An isoleucine, unusually greasy for a surface residue, sits beside an arginine on the helical face of the target, a DUF1330 domain-containing protein from Alphaproteobacteria. The binder is a nanobody directed at this face. Structures and effects on binding alike come from computation, and none has been measured at the bench.

Target sequence: MTAFYIARVDITDRETYAEYARIAPGTVIAHGGKYRVRDGRTKTLEGKENNARNVVIEFPSFAQAEAWYNSPEYQAIIPTRQEASESDHFIVEGYW

Starting nanobody: EVQLVESGGGLVQAGGSLRLSCVASGITISGLAFAWYRQPPGNERDWVATIMPSRTHYADSVKGRFTVSRDNAKNTLYLQMNSLEPEDTATYYCWDLDNFIWGQGTLVTVSS

This is the structural model for those sequences.
């Protein structure tokens, strides 16, 4: 059953974030992940305005999404992302 | 062929210092990201430090004791390890975050 990593990212240091963003896709691909949304156009319909950079990555399973997040190669760049942004991150199981 | 070769490991008493080197060939390290990992005997590899083009980060267990750096002219990454403790005993590896290449490792043994 597929799973999705979802992040809403408010970038606070664009140059530092770009360093993270250059490396992150390789870690995703190594664990079978596929970007489905990577900072695409957003329109708020109801509720709080969402002007964040939105990221959605599809993984073949919840376990593979967890393995990616906890992998040595991804963990090594998380501090750079955290220093350069404020964000929410979670994994949710797909329905299909 | 891209290669990373670590050196500088050895036996040191607790409280001592070592500097590890990671020499790259087949690539130019300038502008790339690297990390140091360590593997204690019988355990999995643990992250130690990351050196990005503009930032460095350290695991809590080594913060304040270890320093990662680079010398672009020598195409070499360094890990300066101070105030070593027996728990720092491990094989230390450098990792090229951009090209996904590990070095061969260098053993550090810290005796009490």
């Amino acid at each position: 059953m597929t799973a999705f990593y979802i992040a809403r990212v408010d970038i606070t240091d664009r140059e530092t974030y770009a360093e993270y963003a250059r490396i992150a896709p390789g870690t995703v691909i190594a664990h079978g992940g596929k970007y489905r949304v990577r900072d695409g156009r957003t329109k708020t319909l109801e509720g709080k305005e969402n002007n964040a950079r939105n990221v959605v990555i599809e993984f073949p399973s919840f376990a593979q999404a967890e393995a990616w997040y906890n992998s040595p190669e991804y963990q090594a760049i998380i501090p750079t992302r955290q220093e350069a942004s404020e964000s929410d991150h979670f994994i949710v199981e797909g329905y299909w | 062929e891209v290669q990373l070769v670590e050196s500088g490991g050895g036996l040191v008493q607790a409280g001592g210092s070592l500097r590890l080197s990671c020499v790259a060939s087949g690539i130019t390290i300038s502008g790339l990201a690297f990390a140091w990992y360590r593997q204690p005997p019988g355990n999995e590899r643990d992250w130690v430090a990351t050196i990005m083009p503009s930032r460095t980060h350290y695991a809590d267990s080594v913060k304040g004791r270890f320093t990662v750096s680079r010398d672009n002219a020598k195409n070499t990454l360094y890990l300066q390890m101070n105030s070593l403790e027996p728990e720092d005993t491990a094989t230390y590896y450098c990792w090229d975050l951009d090209n996904f290449i590990w070095g061969q490792g260098t053993l550090v043994t810290v005796s009490s």

Residues are numbered sequentially along each chain, without an antibody numbering scheme. The target's isoleucine, I23, shares a helix with T16, E19 and R22, while a neighbouring helical stretch runs from P72 to E83. The nanobody meets this surface with its CDR loops and the framework residues Y37 and W47. Each design is made from, and compared with, the best so far, called the reference.

## Design 1: CDR1

The mutation A33→S adds a hydroxyl to a binder residue that only grazes the target's R22 and I23. Computed binding goes down. Serine remains just as marginal a contact, and the binder's M52 loses its packing against I23. A polar group may be poorly suited to the edge of this hydrophobic patch.

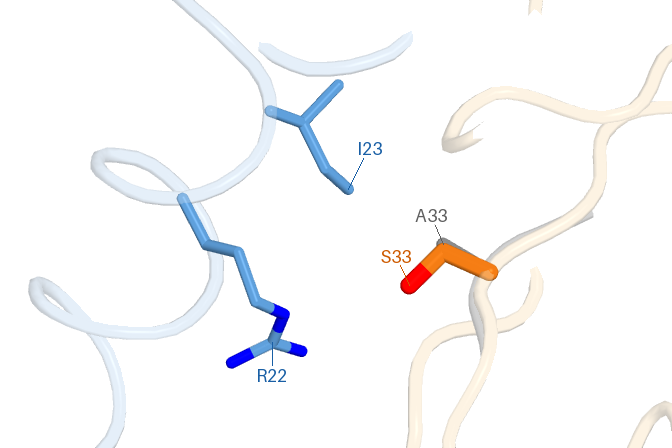
A33→S near R22 and I23, with the old side chain in gray, the new in orange and target residues in blue. Here and below, any dashes link polar atoms that lie close in one sampled model; the text counts only contacts that most of the models share.

## Design 2: CDR2

S54→I and R55→V make two polar binder residues hydrophobic. S54 hydrogen-bonds to the target's E19, while R55 forms salt bridges with D13 and E83 and a hydrogen bond with T16. Computed binding stays about level, and the reference stands. I54 rests against E15 and E19, V55 against T16, and the binder's H57 gains a hydrogen bond to E83. Either these contacts compensate, or the lost polar ones were worth little.

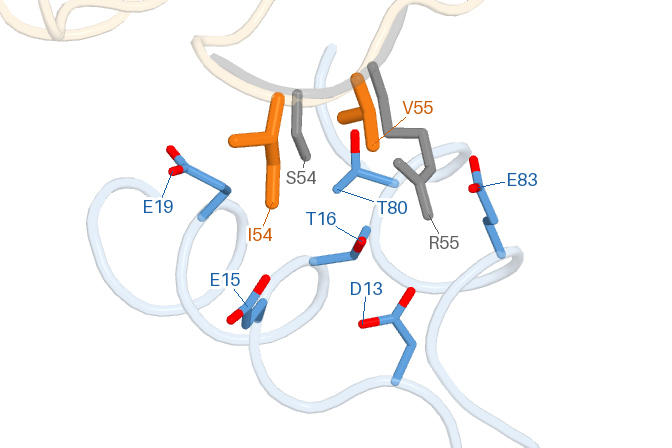
S54→I and R55→V among the target's D13, E15, T16, E19 and E83.

## Design 3: CDR3

W95→A removes a tryptophan that brushes the target's E73, and D98→Y replaces an aspartate paired with R22. Computed binding goes up, and both mutations enter the reference. A95 makes no lasting contact, whereas Y98 lies against R22 and I23. An aromatic ring can cover both the arginine and its hydrophobic neighbour, which may outweigh an exposed salt bridge, although removing the tryptophan could also contribute.

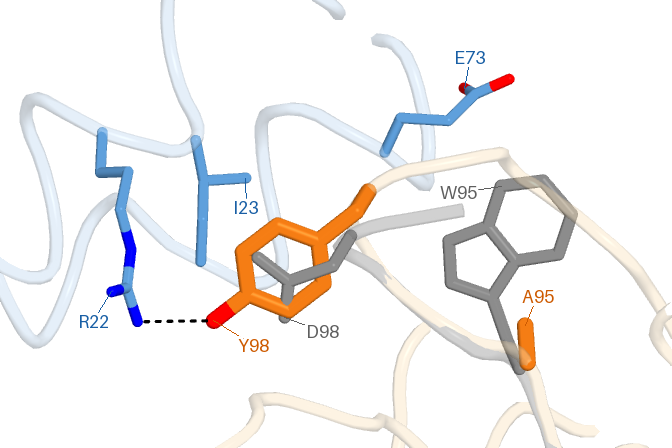
W95→A and D98→Y with the target's R22, I23 and E73.

## Design 4: CDR2

T50→W, P53→K and H57→Y enlarge three binder side chains. T50 hydrogen-bonds to the backbone of the target's A76, P53 leans on E19, and H57 contacts P79, T80 and E83. Computed binding drops sharply. The nanobody shifts: W50 reaches I23, T27, E73 and I77, K53 pairs with E15, and Y57 touches A76 and T80. The added bulk probably displaces a close fit that the new contacts cannot replace.

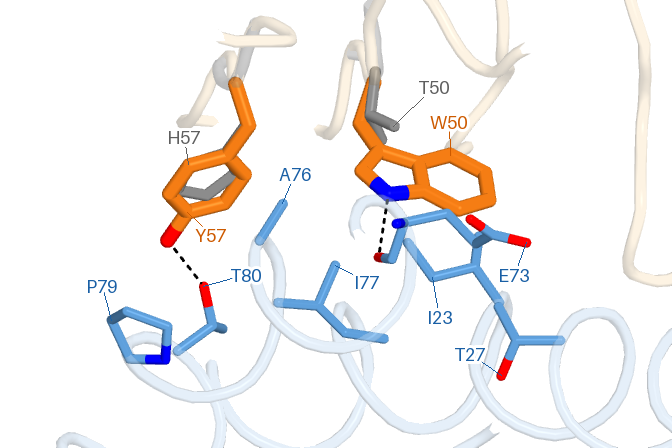
T50→W and H57→Y near I23, E73, A76, I77 and T80, with the old binder laid onto the new pose.

## Design 5: CDR2

Here the mutations are T50→F, M52→H and R55→S. Besides the binder's T50 bond to A76 and R55 salt bridges, they involve M52, which nestles against the target's E19, I23 and T80. Computed binding goes down steeply, and no reliable pose emerges. Crowding at position 50 or polarity at 52 could be responsible, but the effects cannot be separated.

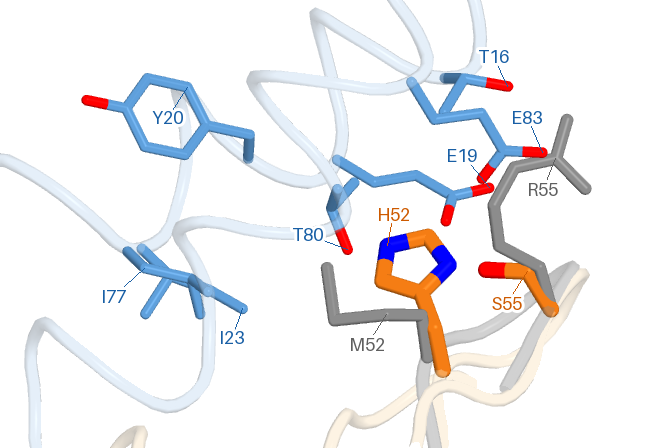
M52→H and R55→S near E19, I23, T80 and E83, with the variant laid onto the earlier design's pose.

## Design 6: CDR1 and CDR2

G31→R, A33→I and R55→Q alter a binder glycine with no stable contact, the alanine beside the target's I23, and the arginine bridging D13 and E83. The result is a large fall in computed binding. The model cannot place the nanobody with confidence, so contacts offer no explanation, though CDR1 may lack room for larger residues.

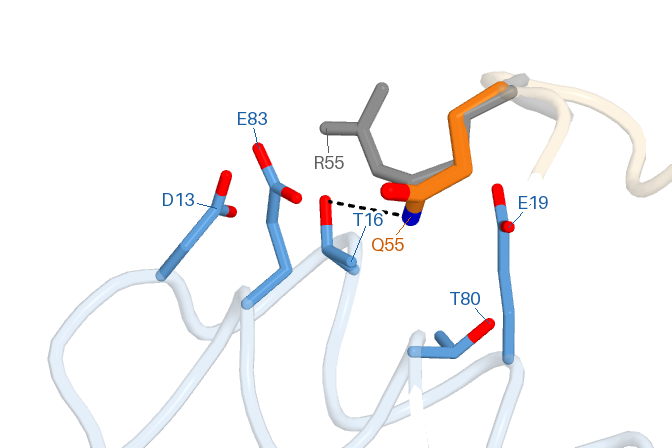
R55→Q with the target's D13, T16, E19, T80 and E83.

## Design 7: CDR1 and CDR2

A33→D puts a charge on the binder residue that skims the target's I23, and T50→I removes the hydroxyl facing the A76 backbone. Computed binding plunges, leaving the pose uncertain. Both a carboxylate beside a hydrophobic patch and a backbone group deprived of its partner are plausible costs.

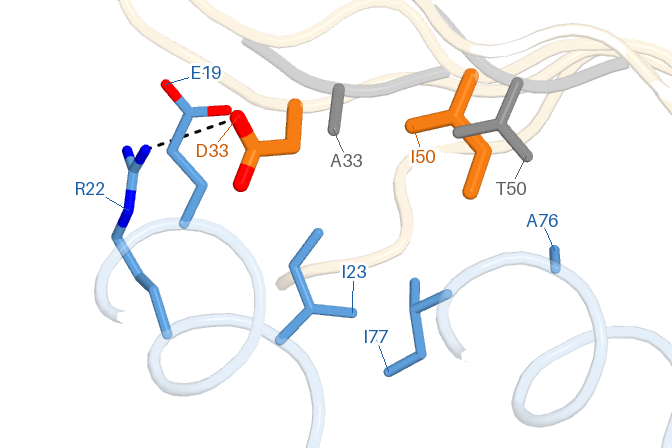
A33→D and T50→I near the target's R22, I23, A76 and I77.

## Design 8: CDR2 and CDR3

P53→H, R55→Y and F100→P change the binder's contacts with E19, with D13, T16 and E83, and with T27 and E73, respectively. Computed binding goes down by a wide margin. Y55 still reaches D13, T16 and E83, but H53 scarcely meets E19, P100 loses touch with the target, and the binder's S54 no longer bonds to E19. Proline at 53 may hold the CDR2 turn in shape, although the other mutations could share the blame.

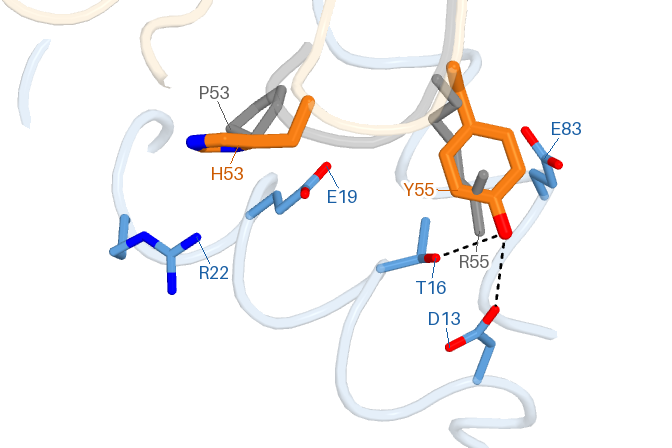
P53→H and R55→Y beside the target's D13, T16, E19 and E83.

## Design 9: CDR2

P53→N and R55→S replace the binder's proline on E19 and the arginine spanning D13 and E83 with small polar residues. A large drop in computed binding follows. N53 makes a backbone hydrogen bond to E19, S55 keeps only faint contacts, and the binder's Y98 slips off I23. Since design 2 tolerates losing the arginine, suspicion falls mainly on the loss of the rigid proline.

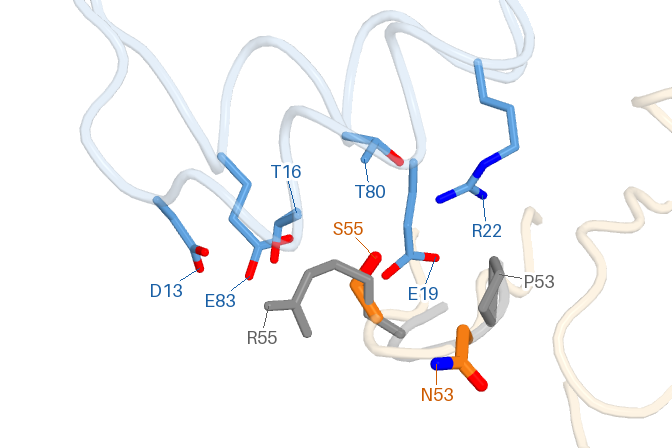
P53→N and R55→S near the target's D13, T16, E19 and E83.

## Design 10: CDR3

The lone mutation Y98→W enlarges the binder's ring lying across R22 and I23. Computed binding goes down. Tryptophan keeps R22 but loses I23, suggesting that the shape of the ring matters more than its area.

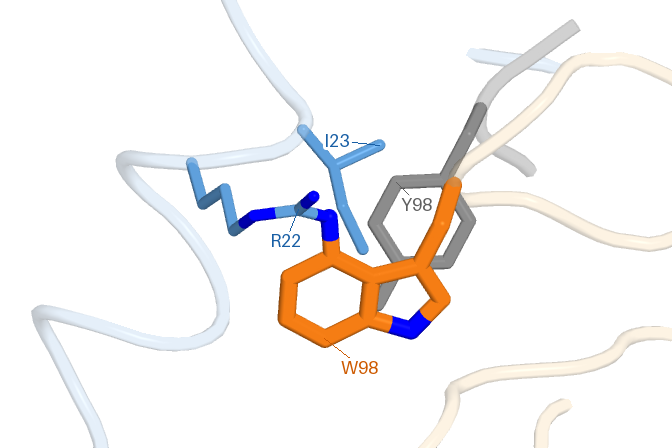
Y98→W against the target's R22 and I23.

## Design 11: all three loops

L32→K and T56→I affect binder residues with no persistent target contact, while F100→K replaces a ring resting on T27 and E73. Computed binding rises, and all three mutations are carried forward. K32 and I56 stay clear of the target, K100 just reaches G26, and the binder's Y37 gains packing on E73 and A76. The framework may sit more closely, or the lysines may complement nearby acidic residues, but the contacts do not single out a cause.

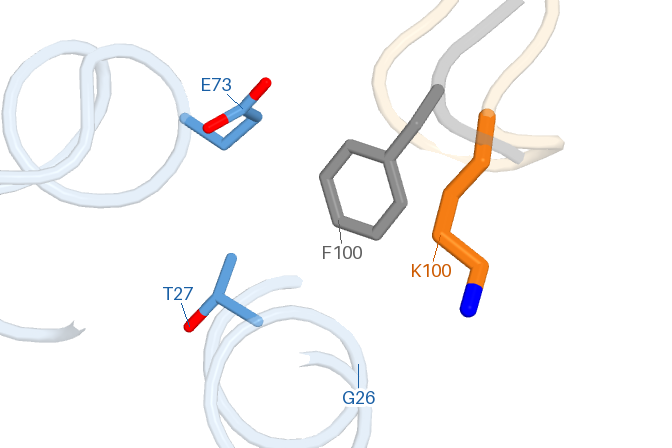
F100→K near the target's G26, T27 and E73.

## Design 12: CDR2 and CDR3

P53→R and S54→M replace the binder pair that holds E19, and L97→S shortens a leucine touching I23. Computed binding falls heavily, and the model finds no dependable pose. Losing the proline is again a candidate explanation, as is withdrawing hydrophobic cover from I23.

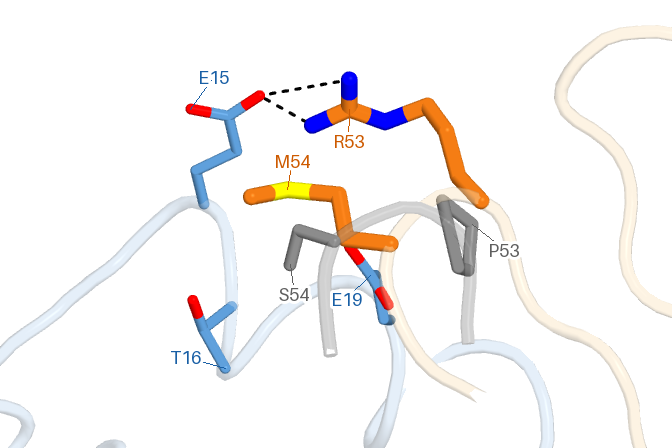
P53→R and S54→M beside the target's E15, T16 and E19.

## Design 13: CDR2

S54→A removes the binder hydroxyl bonded to E19. H57→S trims a histidine that lies on P79 and T80 and hydrogen-bonds to T80 and E83. Down goes computed binding. A54 loses contact, S57 retains only P79, and the binder's R55 parts from D13. Serine is probably too short to stand in for histidine, though the lost E19 bonds may also count.

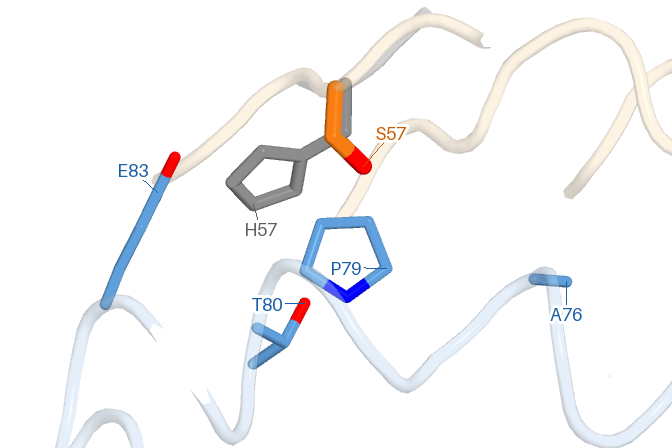
H57→S with the target's A76, P79, T80 and E83.

## Design 14: CDR2 and CDR3

M52→F stiffens the binder side chain set among E19, I23 and T80, and Y98→D returns the residue on R22 and I23 to aspartate. Computed binding declines. F52 adds I77 to its contacts, and D98 restores the R22 salt bridge while still touching I23, but the binder's S54 loses its backbone bond to E19. The result fits a preference for tyrosine at 98, although phenylalanine may also disturb CDR2.

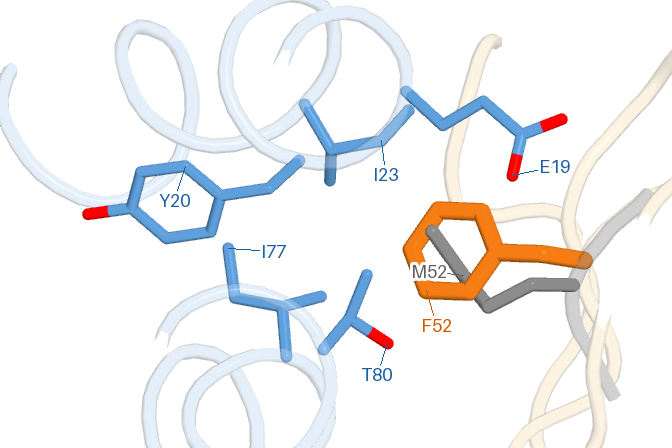
M52→F among the target's E19, Y20, I23, I77 and T80.

## Design 15: CDR2 and CDR3

R55→L, H57→L and Y98→Q replace the binder's arginine at D13 and E83, its histidine at P79, T80 and E83, and its tyrosine at R22 and I23. Computed binding goes far down, with no trustworthy pose. Earlier designs altering 57 or 98 also lose ground, so removing both rings is a likely cause.

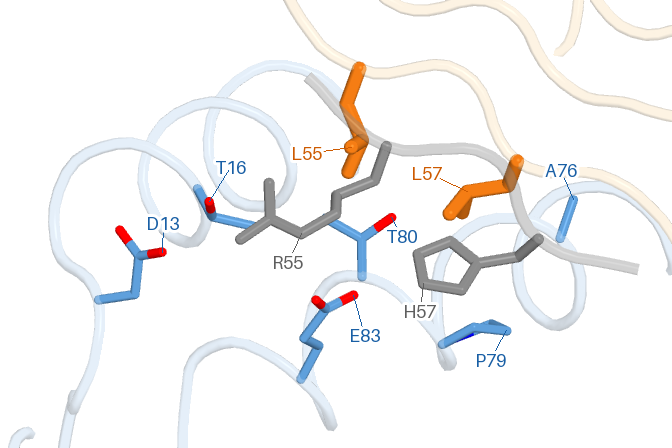
R55→L and H57→L near the target's D13, T16, P79, T80 and E83.

## Design 16: CDR2

R55→G, made alone, removes the binder side chain that forms salt bridges with D13 and E83. Computed binding goes up, and this design becomes the reference. G55 makes no lasting contact, but the neighbouring S54 now settles against the target's T16. Glycine may ease the turn, while the exposed salt bridges perhaps never repaid the cost of ordering and desolvating an arginine.

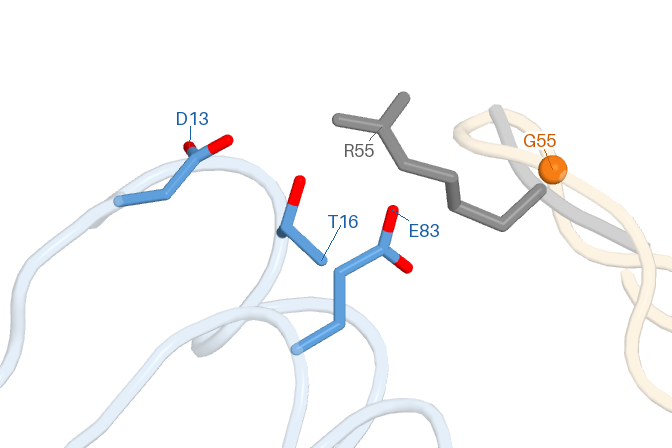
R55→G with the target's D13, T16 and E83.

## What the target asks of a binder

Design 16 is the best overall, with a confidently modelled interface and computed binding far above that of the start. It carries L32→K, R55→G, T56→I, W95→A, D98→Y and F100→K.

Final nanobody: EVQLVESGGGLVQAGGSLRLSCVASGITISGKAFAWYRQPPGNERDWVATIMPSGIHYADSVKGRFTVSRDNAKNTLYLQMNSLEPEDTATYYCADLYNKIWGQGTLVTVSS

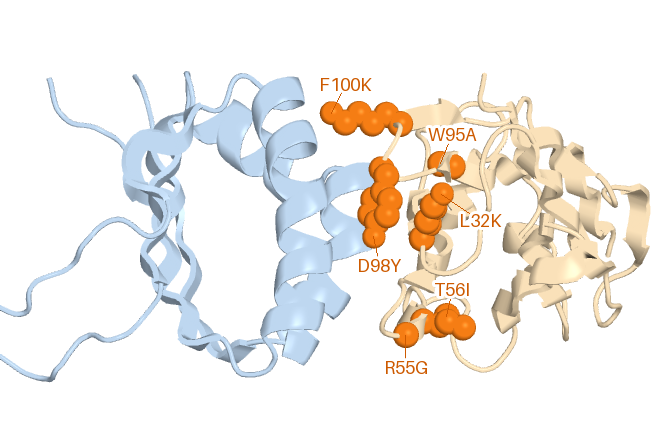
The final complex, with the target in pale blue, the binder in pale orange and side chains that differ from the start as orange spheres.

The predictions favor hydrophobic cover for the target's I23, supplied by the binder's M52, L97 and Y98, with tyrosine preferred to tryptophan for spanning R22 as well. Along the other helix, the framework aromatics Y37 and W47 cover the stretch from P72 to P79, a compact T50 bonds to the A76 backbone, and H57 lies on P79 and T80 while bonding to E83. Near E19, the favored turn has proline at 53, a hydrogen-bonding serine at 54 and glycine at 55.

The predictions discourage polarity at binder position 33, bulk at 50, and replacement of P53 or H57, although the evidence for 50, 53 and 57 comes only from combined mutations. Salt bridges to D13, R22 and E83 appear dispensable: close, well-shaped packing is predicted to serve better than pairing every exposed charge.